Tuning a minibinder against a DUF1934 protein

The target, a DUF1934 domain-containing protein from Thermoactinomycetaceae, or possibly one domain of it: MRFPPLLEGKFVVHWKQRGCRGKLQYIGKERPLLIPIRLEIQSSIDPGEREDVQSIEQDLKGHFEKRDKHWVLRYTEKPGTEEEVRTTVKAGEEEVVVIRQGMVAYRTTYRPGSRTYSLIETPGGTSEMEINTLDYQWTGDEGSGSIRFSFQLRMEGEEMGRYQLQIQWTEVPA

The starting 64-residue binder: MLTKRQKRQKRRRKILRRLGFNPGDPSPPPPPELALLLRALMKYRNEDEDEDEDEDEDEDEEEE

Here is the predicted structure of the unmutated complex.
Amino acid sequence: MRFPPLLEGKFVVHWKQRGCRGKLQYIGKERPLLIPIRLEIQSSIDPGEREDVQSIEQDLKGHFEKRDKHWVLRYTEKPGTEEEVRTTVKAGEEEVVVIRQGMVAYRTTYRPGSRTYSLIETPGGTSEMEINTLDYQWTGDEGSGSIRFSFQLRMEGEEMGRYQLQIQWTEVPA
Amino acid sequence: MLTKRQKRQKRRRKILRRLGFNPGDPSPPPPPELALLLRALMKYRNEDEDEDEDEDEDEDEEEE
């Protein structure tokens, strides 16, 4: 039995305990603790056909939250603008789910050995993404960590390339 | 005279344009997965200015 040290009650949003009436709610359940983090995100695409690999690096601020079965990273790109995109990464033992909301919207599941499908919504329309996840690694703990996964993406029957994302995060001091 | 590679890139560009991602114009930030593809496609946009009016152009299948 191990309690993650992350669940200190020091930084608790002003949630009072749930007065539980008429319903067997999880009355004593602790709220997830949001921990400020710095994220470094490295994204690359190999388009194939001997084309050059392209990459982008991003440095962002966000939050980390540990849940029973997975870890949650949240961050926002271009906050306060018309191009804002909010991202949630749910990293579990066998899969990672990425949810993006804002200027683009989609929910993708990356599970090695599986093909998964999602719809992407953009200002120009909607398309289906077919994702074939090649690998997934998650290392670290609540204080810092790294998530890395690679996949092939197809859209409308067209192979778009092989992608790799690596997300490295560290707690920032309070 | 387009190669298989050039035809594939043309099809990739058509998909991205339909979704509102234009390589030569500042546009909304695409997802990282698509942003990288847009950057790669911008390297070839000045090679040959096909007008892309031939949406019905047949496409070659990828090699297996």
């Amino acid at each position: 039995m191990r309690f993650p040290p992350l669940l200190e009650g020091k930084f608790v949003v002003h949630w009072k305990q749930r007065g539980c009436r008429g319903k067997l709610q999880y009355i004593g359940k602790e709220r997830p603790l949001l921990i400020p983090i710095r994220l470094e995100i490295q994204s690359s695409i190999d388009p194939g056909e001997r084309e050059d690999v392209q990459s982008i690096e991003q440095d962002l601020k966000g939050h980390f939250e540990k849940r029973d079965k997975h870890w949650v990273l949240r961050y926002t790109e271009k906050p306060g603008t018309e191009e804002e995109v909010r991202t949630t990464v749910k990293a579990g033992e066998e899969e990672v789910v990425v949810i993006r909301q804002g200027m683009v919207a989609y929910r993708t599941t990356y599970r090695p050995g599986s093909r998964t499908y999602s719809l992407i919504e953009t200002p120009g329309g909607t398309s289906e993404m077919e994702i074939n996840t090649l690998d997934y690694q998650w290392t670290g703990d609540e204080g810092s960590g790294s998530i890395r996964f690679s996949f092939q993406l197809r859209m409308e029957g067209e192979e778009m390339g092989r992608y790799q994302l690596q997300i490295q995060w560290t707690e920032v001091p309070a | 005279m387009l190669t298989k590679r050039q035809k594939r890139q043309k099809r990739r560009r058509k998909i991205l344009r339909r979704l509102g991602f234009n390589p030569g114009d500042p546009s909304p930030p695409p997802p990282p997965e698509l942003a990288l593809l847009l950057r790669a496609l911008m390297k070839y946009r000045n090679e040959d200015e096909d007008e892309d009016e031939d949406e019905d152009e047949d496409e070659d299948e990828e090699e297996e």

The site is a set of target strands and their adjoining loops. The binder's first helix presents arginines to acidic target residues E49, E51, E156 and E158. A proline-rich loop passes over target M103, V104 and Y106. In the second helix, binder L36 and L37 rest against target I45, while binder E33 hydrogen-bonds to target Y106 and Y110.

Every structure and binding outcome here is a computed prediction, and none comes from an assay. Each round makes one or more swaps in the incumbent, the best binder so far.

Round 1 tries R39E in the second helix, where the arginine lies against target I56 and hydrogen-bonds to the backbone of target S55. Of the two, incumbent and variant, neither is predicted to bind better. The glutamate finds no lasting partner, and binder A40 loses touch with target Q54, which suggests that these contacts contribute little here.

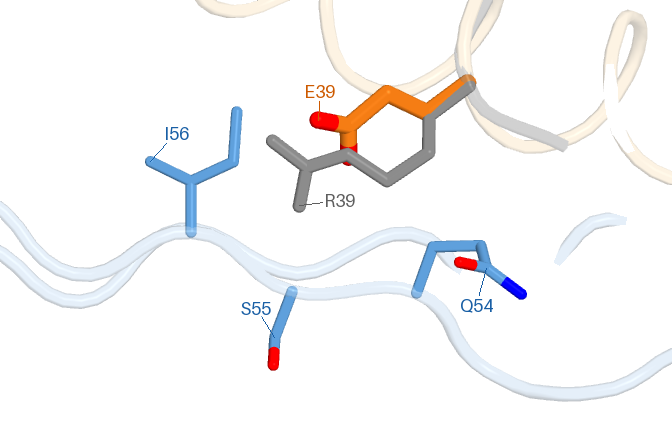
R39E beside target Q54, S55 and I56, with the old side chain gray, the new one orange and target residues blue. Only one of the repeated predictions is pictured each time, with dashes for its possible hydrogen bonds; a bond that most other predictions lack is treated as absent in the text.

Round 2 makes K43E, further along that helix, where the lysine only grazes target Q54. This swap tends to leave predicted binding alone. The glutamate grazes Q54 too, and so marginal a contact probably makes its charge unimportant.

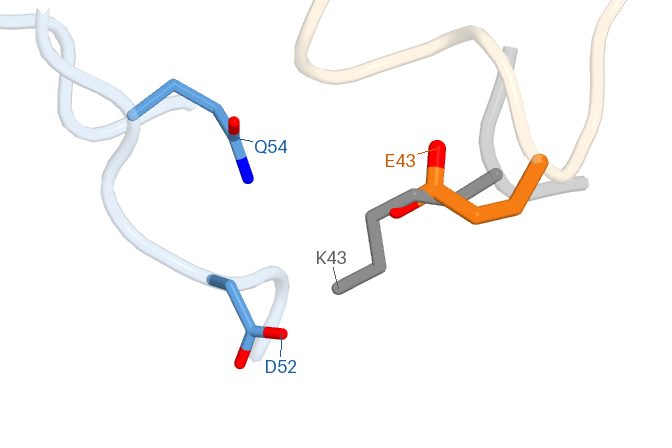
K43E with target D52 and Q54.

Round 3 brings Q9H to the first helix, replacing a glutamine that hydrogen-bonds to target E51. The mutant is classed as neutral for predicted affinity. Histidine rests against E51 without that bond, which may be worth little because water competes for surface polar groups.

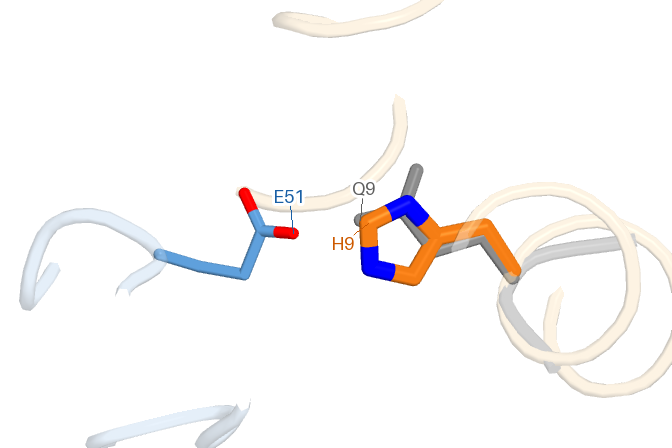
Q9H with target E51.

Round 4 tests I15Y, at a first-helix isoleucine nestled against target M155, E156 and E158. My read is a probable loss in predicted affinity, so the incumbent stays. The variant has no reliable pose to inspect, though a large, rigid ring may fit poorly in this space.

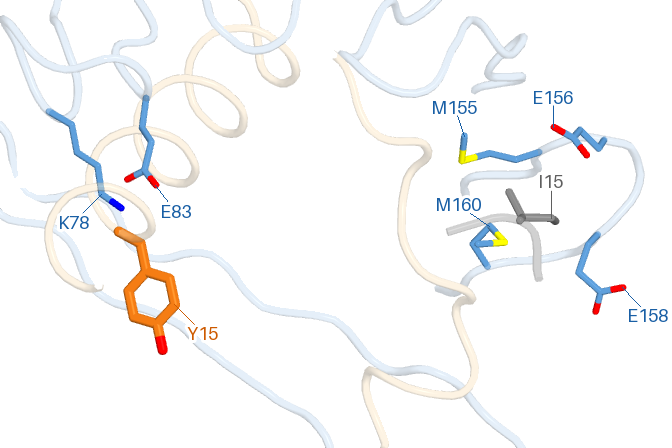
I15Y laid onto the earlier design's pose, with target K78, E83, M155, E156, E158 and M160.

Round 5 makes E62K in the binder's acidic tail, which has no persistent target contact at this position. Neither version comes out as the better predicted binder. Lysine is just as unengaged, the likely reason that reversing the charge goes unnoticed.

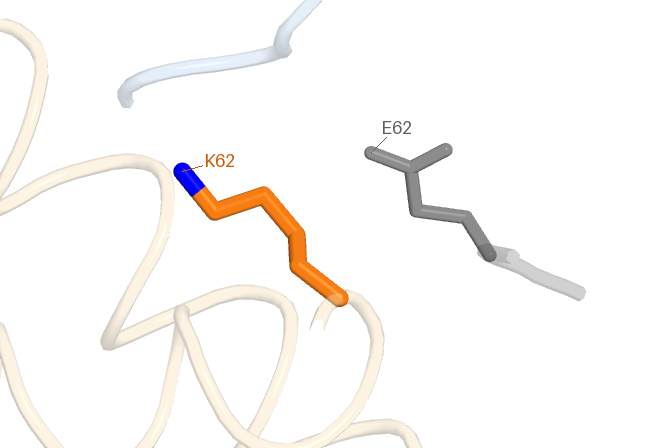
E62K, with the old binder laid onto the new pose and no target residue near enough to draw.

Round 6 tries A40V, at a second-helix alanine that touches target Q54. This swap tends to improve predicted binding, and the variant becomes the incumbent. Valine keeps Q54 and also reaches target P47. Its extra methyl groups plausibly fill a small gap beside the nonpolar proline ring.

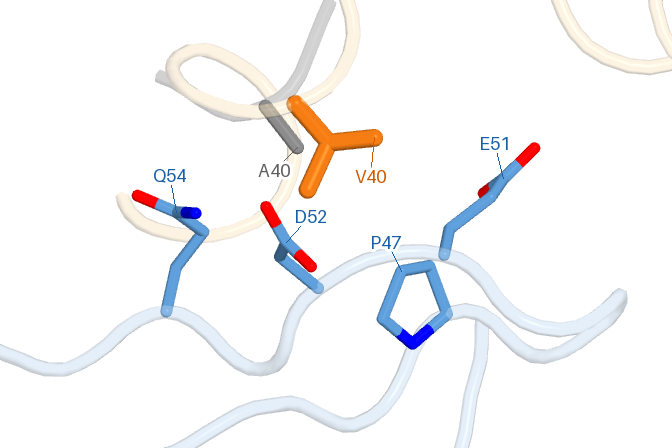
A40V with target P47, E51, D52 and Q54.

Round 7 introduces L37R, at a second-helix leucine lying on target I45 and M160. The mutant is classed as affinity-reducing in the prediction and is dropped. No dependable pose emerges, so contacts cannot explain the loss. One possibility is that this binder cannot accommodate another positive charge so near its own R12, which also touches target M160.

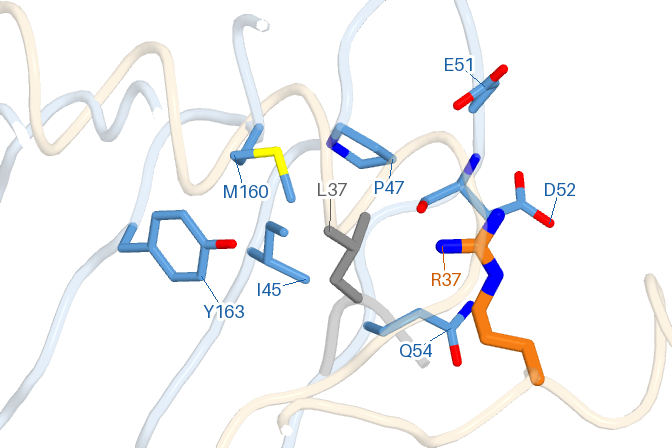
L37R laid onto the earlier design's pose, with target I45, P47, E51, D52, Q54, M160 and Y163.

Round 8 combines R12I/P29S/R39Q. In the first helix, R12 touches target M160 and hydrogen-bonds to the backbone of target P47 and E159. In the loop, P29 lies against target K78 and E83, while R39 still meets target S55 and I56. I read this as a probable gain in predicted affinity, and all three swaps enter the incumbent.

Binder I12 now sits against target E158 and M160, and binder S29 hydrogen-bonds to target K78. Binder Q39 keeps the arginine's contacts and adds a hydrogen bond to target Q54. Binder R8 also trades its salt bridge with target E49 for bonds to the backbone of target E159 and M160. Nonpolar packing on methionine and new polar pairings could each help, but no swap can be credited separately.

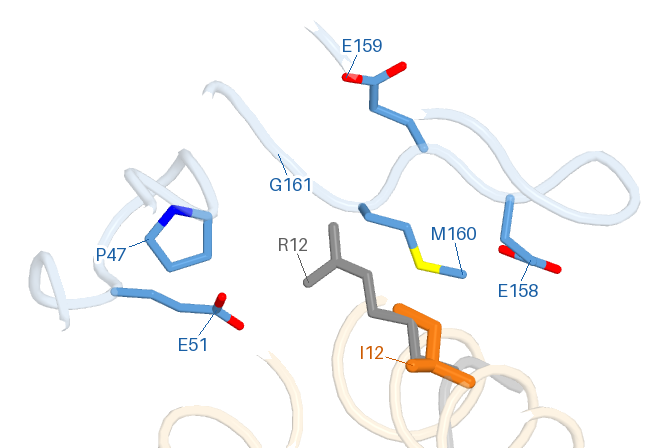
R12I with target P47, E51, E158, E159, M160 and G161.

Round 9 tries P28E, at a loop proline resting on target E83 and M103. Between incumbent and variant, the prediction favors neither, and the proline stays. Glutamate makes no lasting contact, but binder P31 picks up target M103 and the backbone of binder S29 bonds to target K78. These adjustments may offset the lost packing.

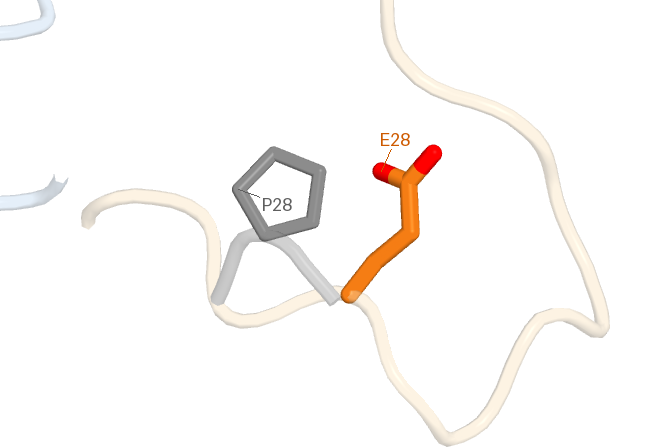
P28E, with the old binder laid onto the new pose and no target residue near enough to draw.

Round 10 returns to L37R, with the leucine still on target I45 and M160. This time the swap tends to improve predicted binding, and it joins the incumbent. Arginine keeps both contacts and adds a hydrogen bond to the backbone of target M160, which binder R8 gives up. Binder S29 gains a hydrogen bond to target E83, and binder R5 a salt bridge with target E51.

Arginine's hydrocarbon stem can stand in for leucine while its tip donates hydrogen bonds. Why only now? Removing binder R12 may have freed room and eased repulsion, although P29S and R39Q have also arrived since round 7.

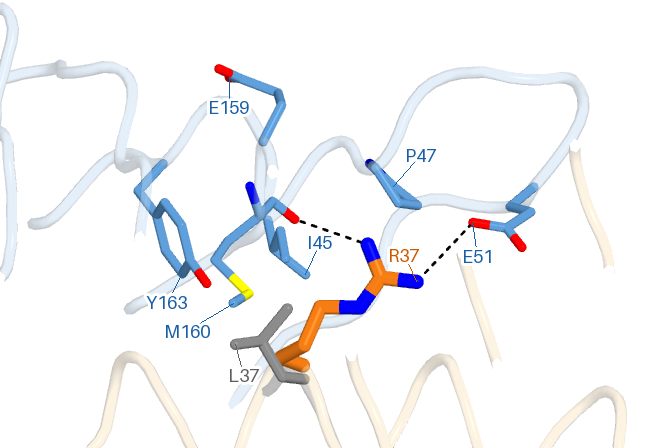
L37R with target I45, P47, E51, E159, M160 and Y163.

Round 11 repeats K43E, where the lysine now forms a salt bridge with target D52. The predicted classification is affinity-neutral, leaving the incumbent in place. Glutamate puts a like charge beside D52, and binder R5 loses its bridge to target E51. The contacts do not explain this tolerance, though water may screen the charges.

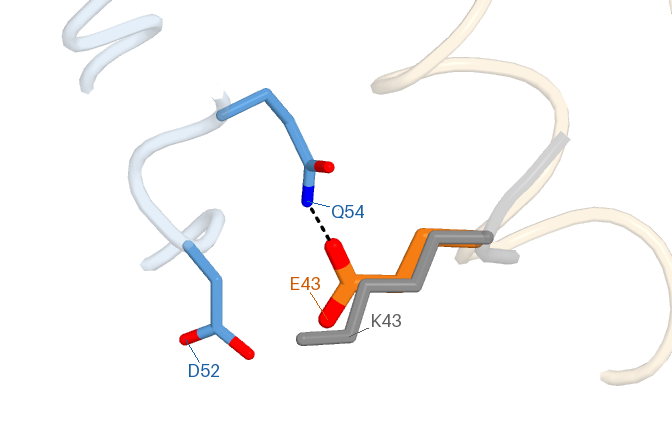
K43E with target D52 and Q54.

Round 12 combines I15R/P30A/E47R. Binder I15 lies against target E156 and E158, while P30 in the loop and E47 in the second helix have no stable partners. My read is a probable large loss in predicted affinity, and the swaps are discarded. The binder shifts on the target, with its R15 touching only target E156, its A30 brushing target M103 and its R47 unengaged. Binder R18 loses its salt bridge to target E156, and binder P28 leaves target M103. A loosened loop or a disturbed first helix could be responsible, but the swaps cannot be separated.

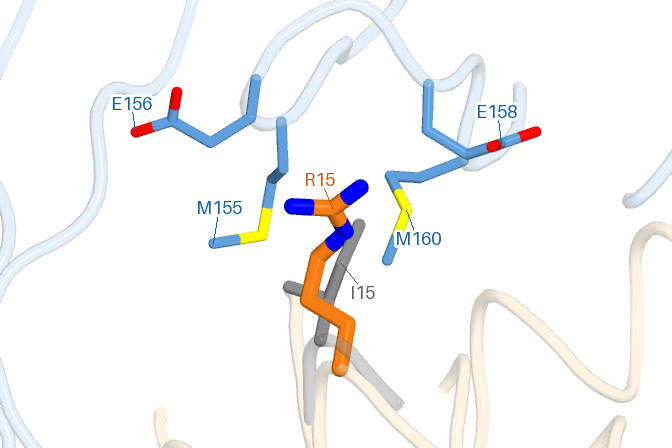
I15R with target M155, E156, E158 and M160.

Round 13 revisits P28E, with the proline again on target E83 and M103. Of the two, the incumbent is predicted to be the better binder by far. Glutamate scarcely reaches E83, and the backbone of binder S29 loses its hydrogen bond to that residue. Only L37R distinguishes this background from that of round 9. Perhaps the loop now depends more on its hold on target E83, making an acidic, more flexible replacement costly.

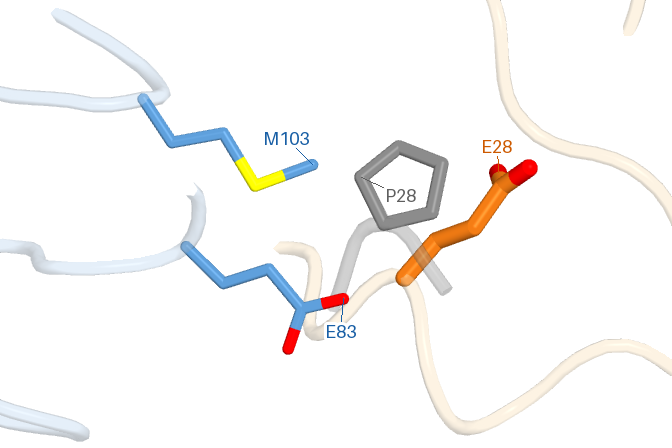
P28E with target E83 and M103.

Round 14 makes P31L, at a loop proline seated on target V104 and Y106. This swap tends to worsen predicted binding greatly and is set aside. Leucine keeps those contacts and adds target R100, yet binder S29 loses its hydrogen bonds to target K78 and E83. Proline restricts the backbone, so its role here is probably to shape the loop as well as to pack.

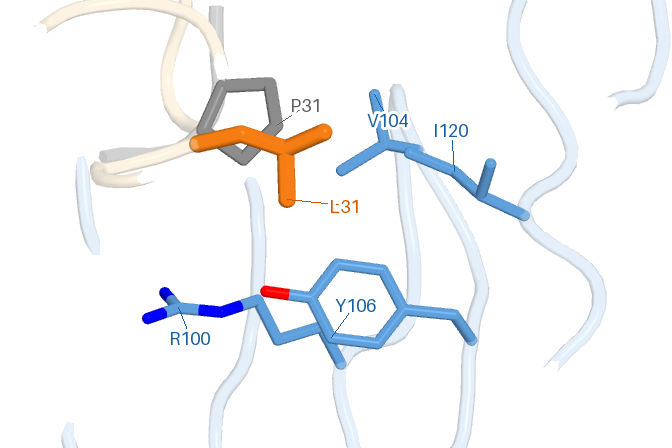
P31L with target R100, V104, Y106 and I120.

Round 15 combines I15R/P28E/K43E, replacing the binder residues that meet target E156 and E158, target E83 and M103, and target D52, respectively. The mutant is classed as strongly affinity-reducing in the prediction, and the incumbent stands. There is no trustworthy pose. P28E alone causes a large predicted loss in this background and could suffice, whereas K43E alone is neutral.

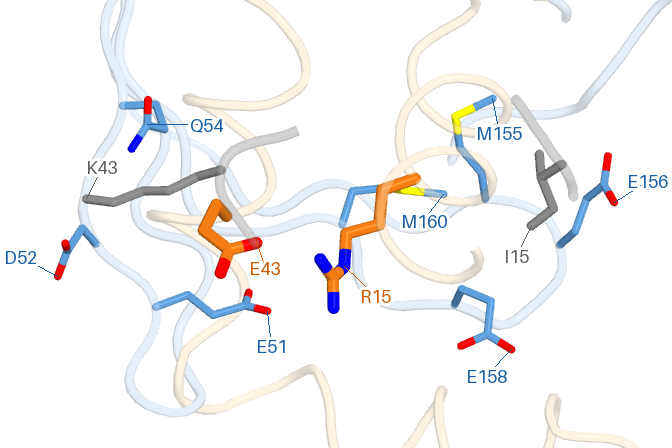
I15R and K43E laid onto the earlier design's pose, with target E51, D52, Q54, M155, E156, E158 and M160.

Round 16 tries K4P/I15R/N46E. Binder K4 in the first helix and N46 in the second have no persistent target contacts, and I15 lies on target E156 and E158. I read this as probably no real difference in predicted affinity, so nothing is carried forward. Binder P4 and E46 remain unengaged, and R15 rests against target M155 and E156. Binder R8 gains a salt bridge to target E158 as binder R18 loses its own to target E156. Arginine is evidently tolerable at position 15 in this company, which cautions against blaming it alone for rounds 12 and 15.

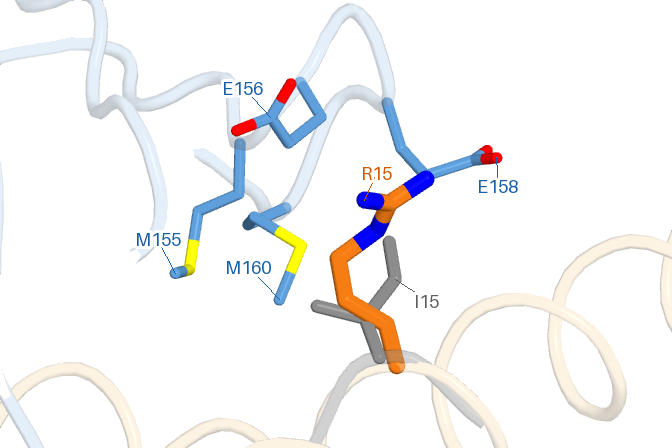
I15R with target M155, E156, E158 and M160.

The best design overall is that of round 10, carrying R12I/P29S/L37R/R39Q/A40V. It is predicted to bind far better than the start, with a confidently modelled interface.

Its sequence: MLTKRQKRQKRIRKILRRLGFNPGDPSPSPPPELALRLQVLMKYRNEDEDEDEDEDEDEDEEEE

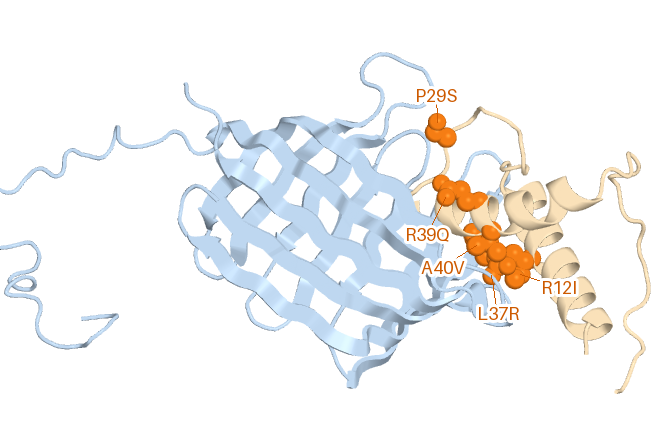
The whole final complex, with the target pale blue, the binder pale orange and side chains that differ from the start as orange spheres.

For this target, the predictions favor a second helix that covers target I45, P47 and M160. They prefer valine to alanine at binder position 40, and arginine to leucine at 37, but the latter only with R12I/P29S/R39Q present. That trio, favored as a group, supplies a nonpolar side chain by target M160 and neutral hydrogen-bonding groups by target K78 and Q54. Binder E33, L36, L19 and the remaining first-helix arginines also carry the modelled interface, though no swap tests them.

In the loop, the predictions favor keeping binder P28 and P31 around a serine that bonds to target K78 and E83. They count against leucine at 31, glutamate at 28 once R37 is present, and tyrosine at 15, where isoleucine is the safest choice seen. Histidine at binder position 9 and charge reversals at 43 and 62 offer no predicted gain.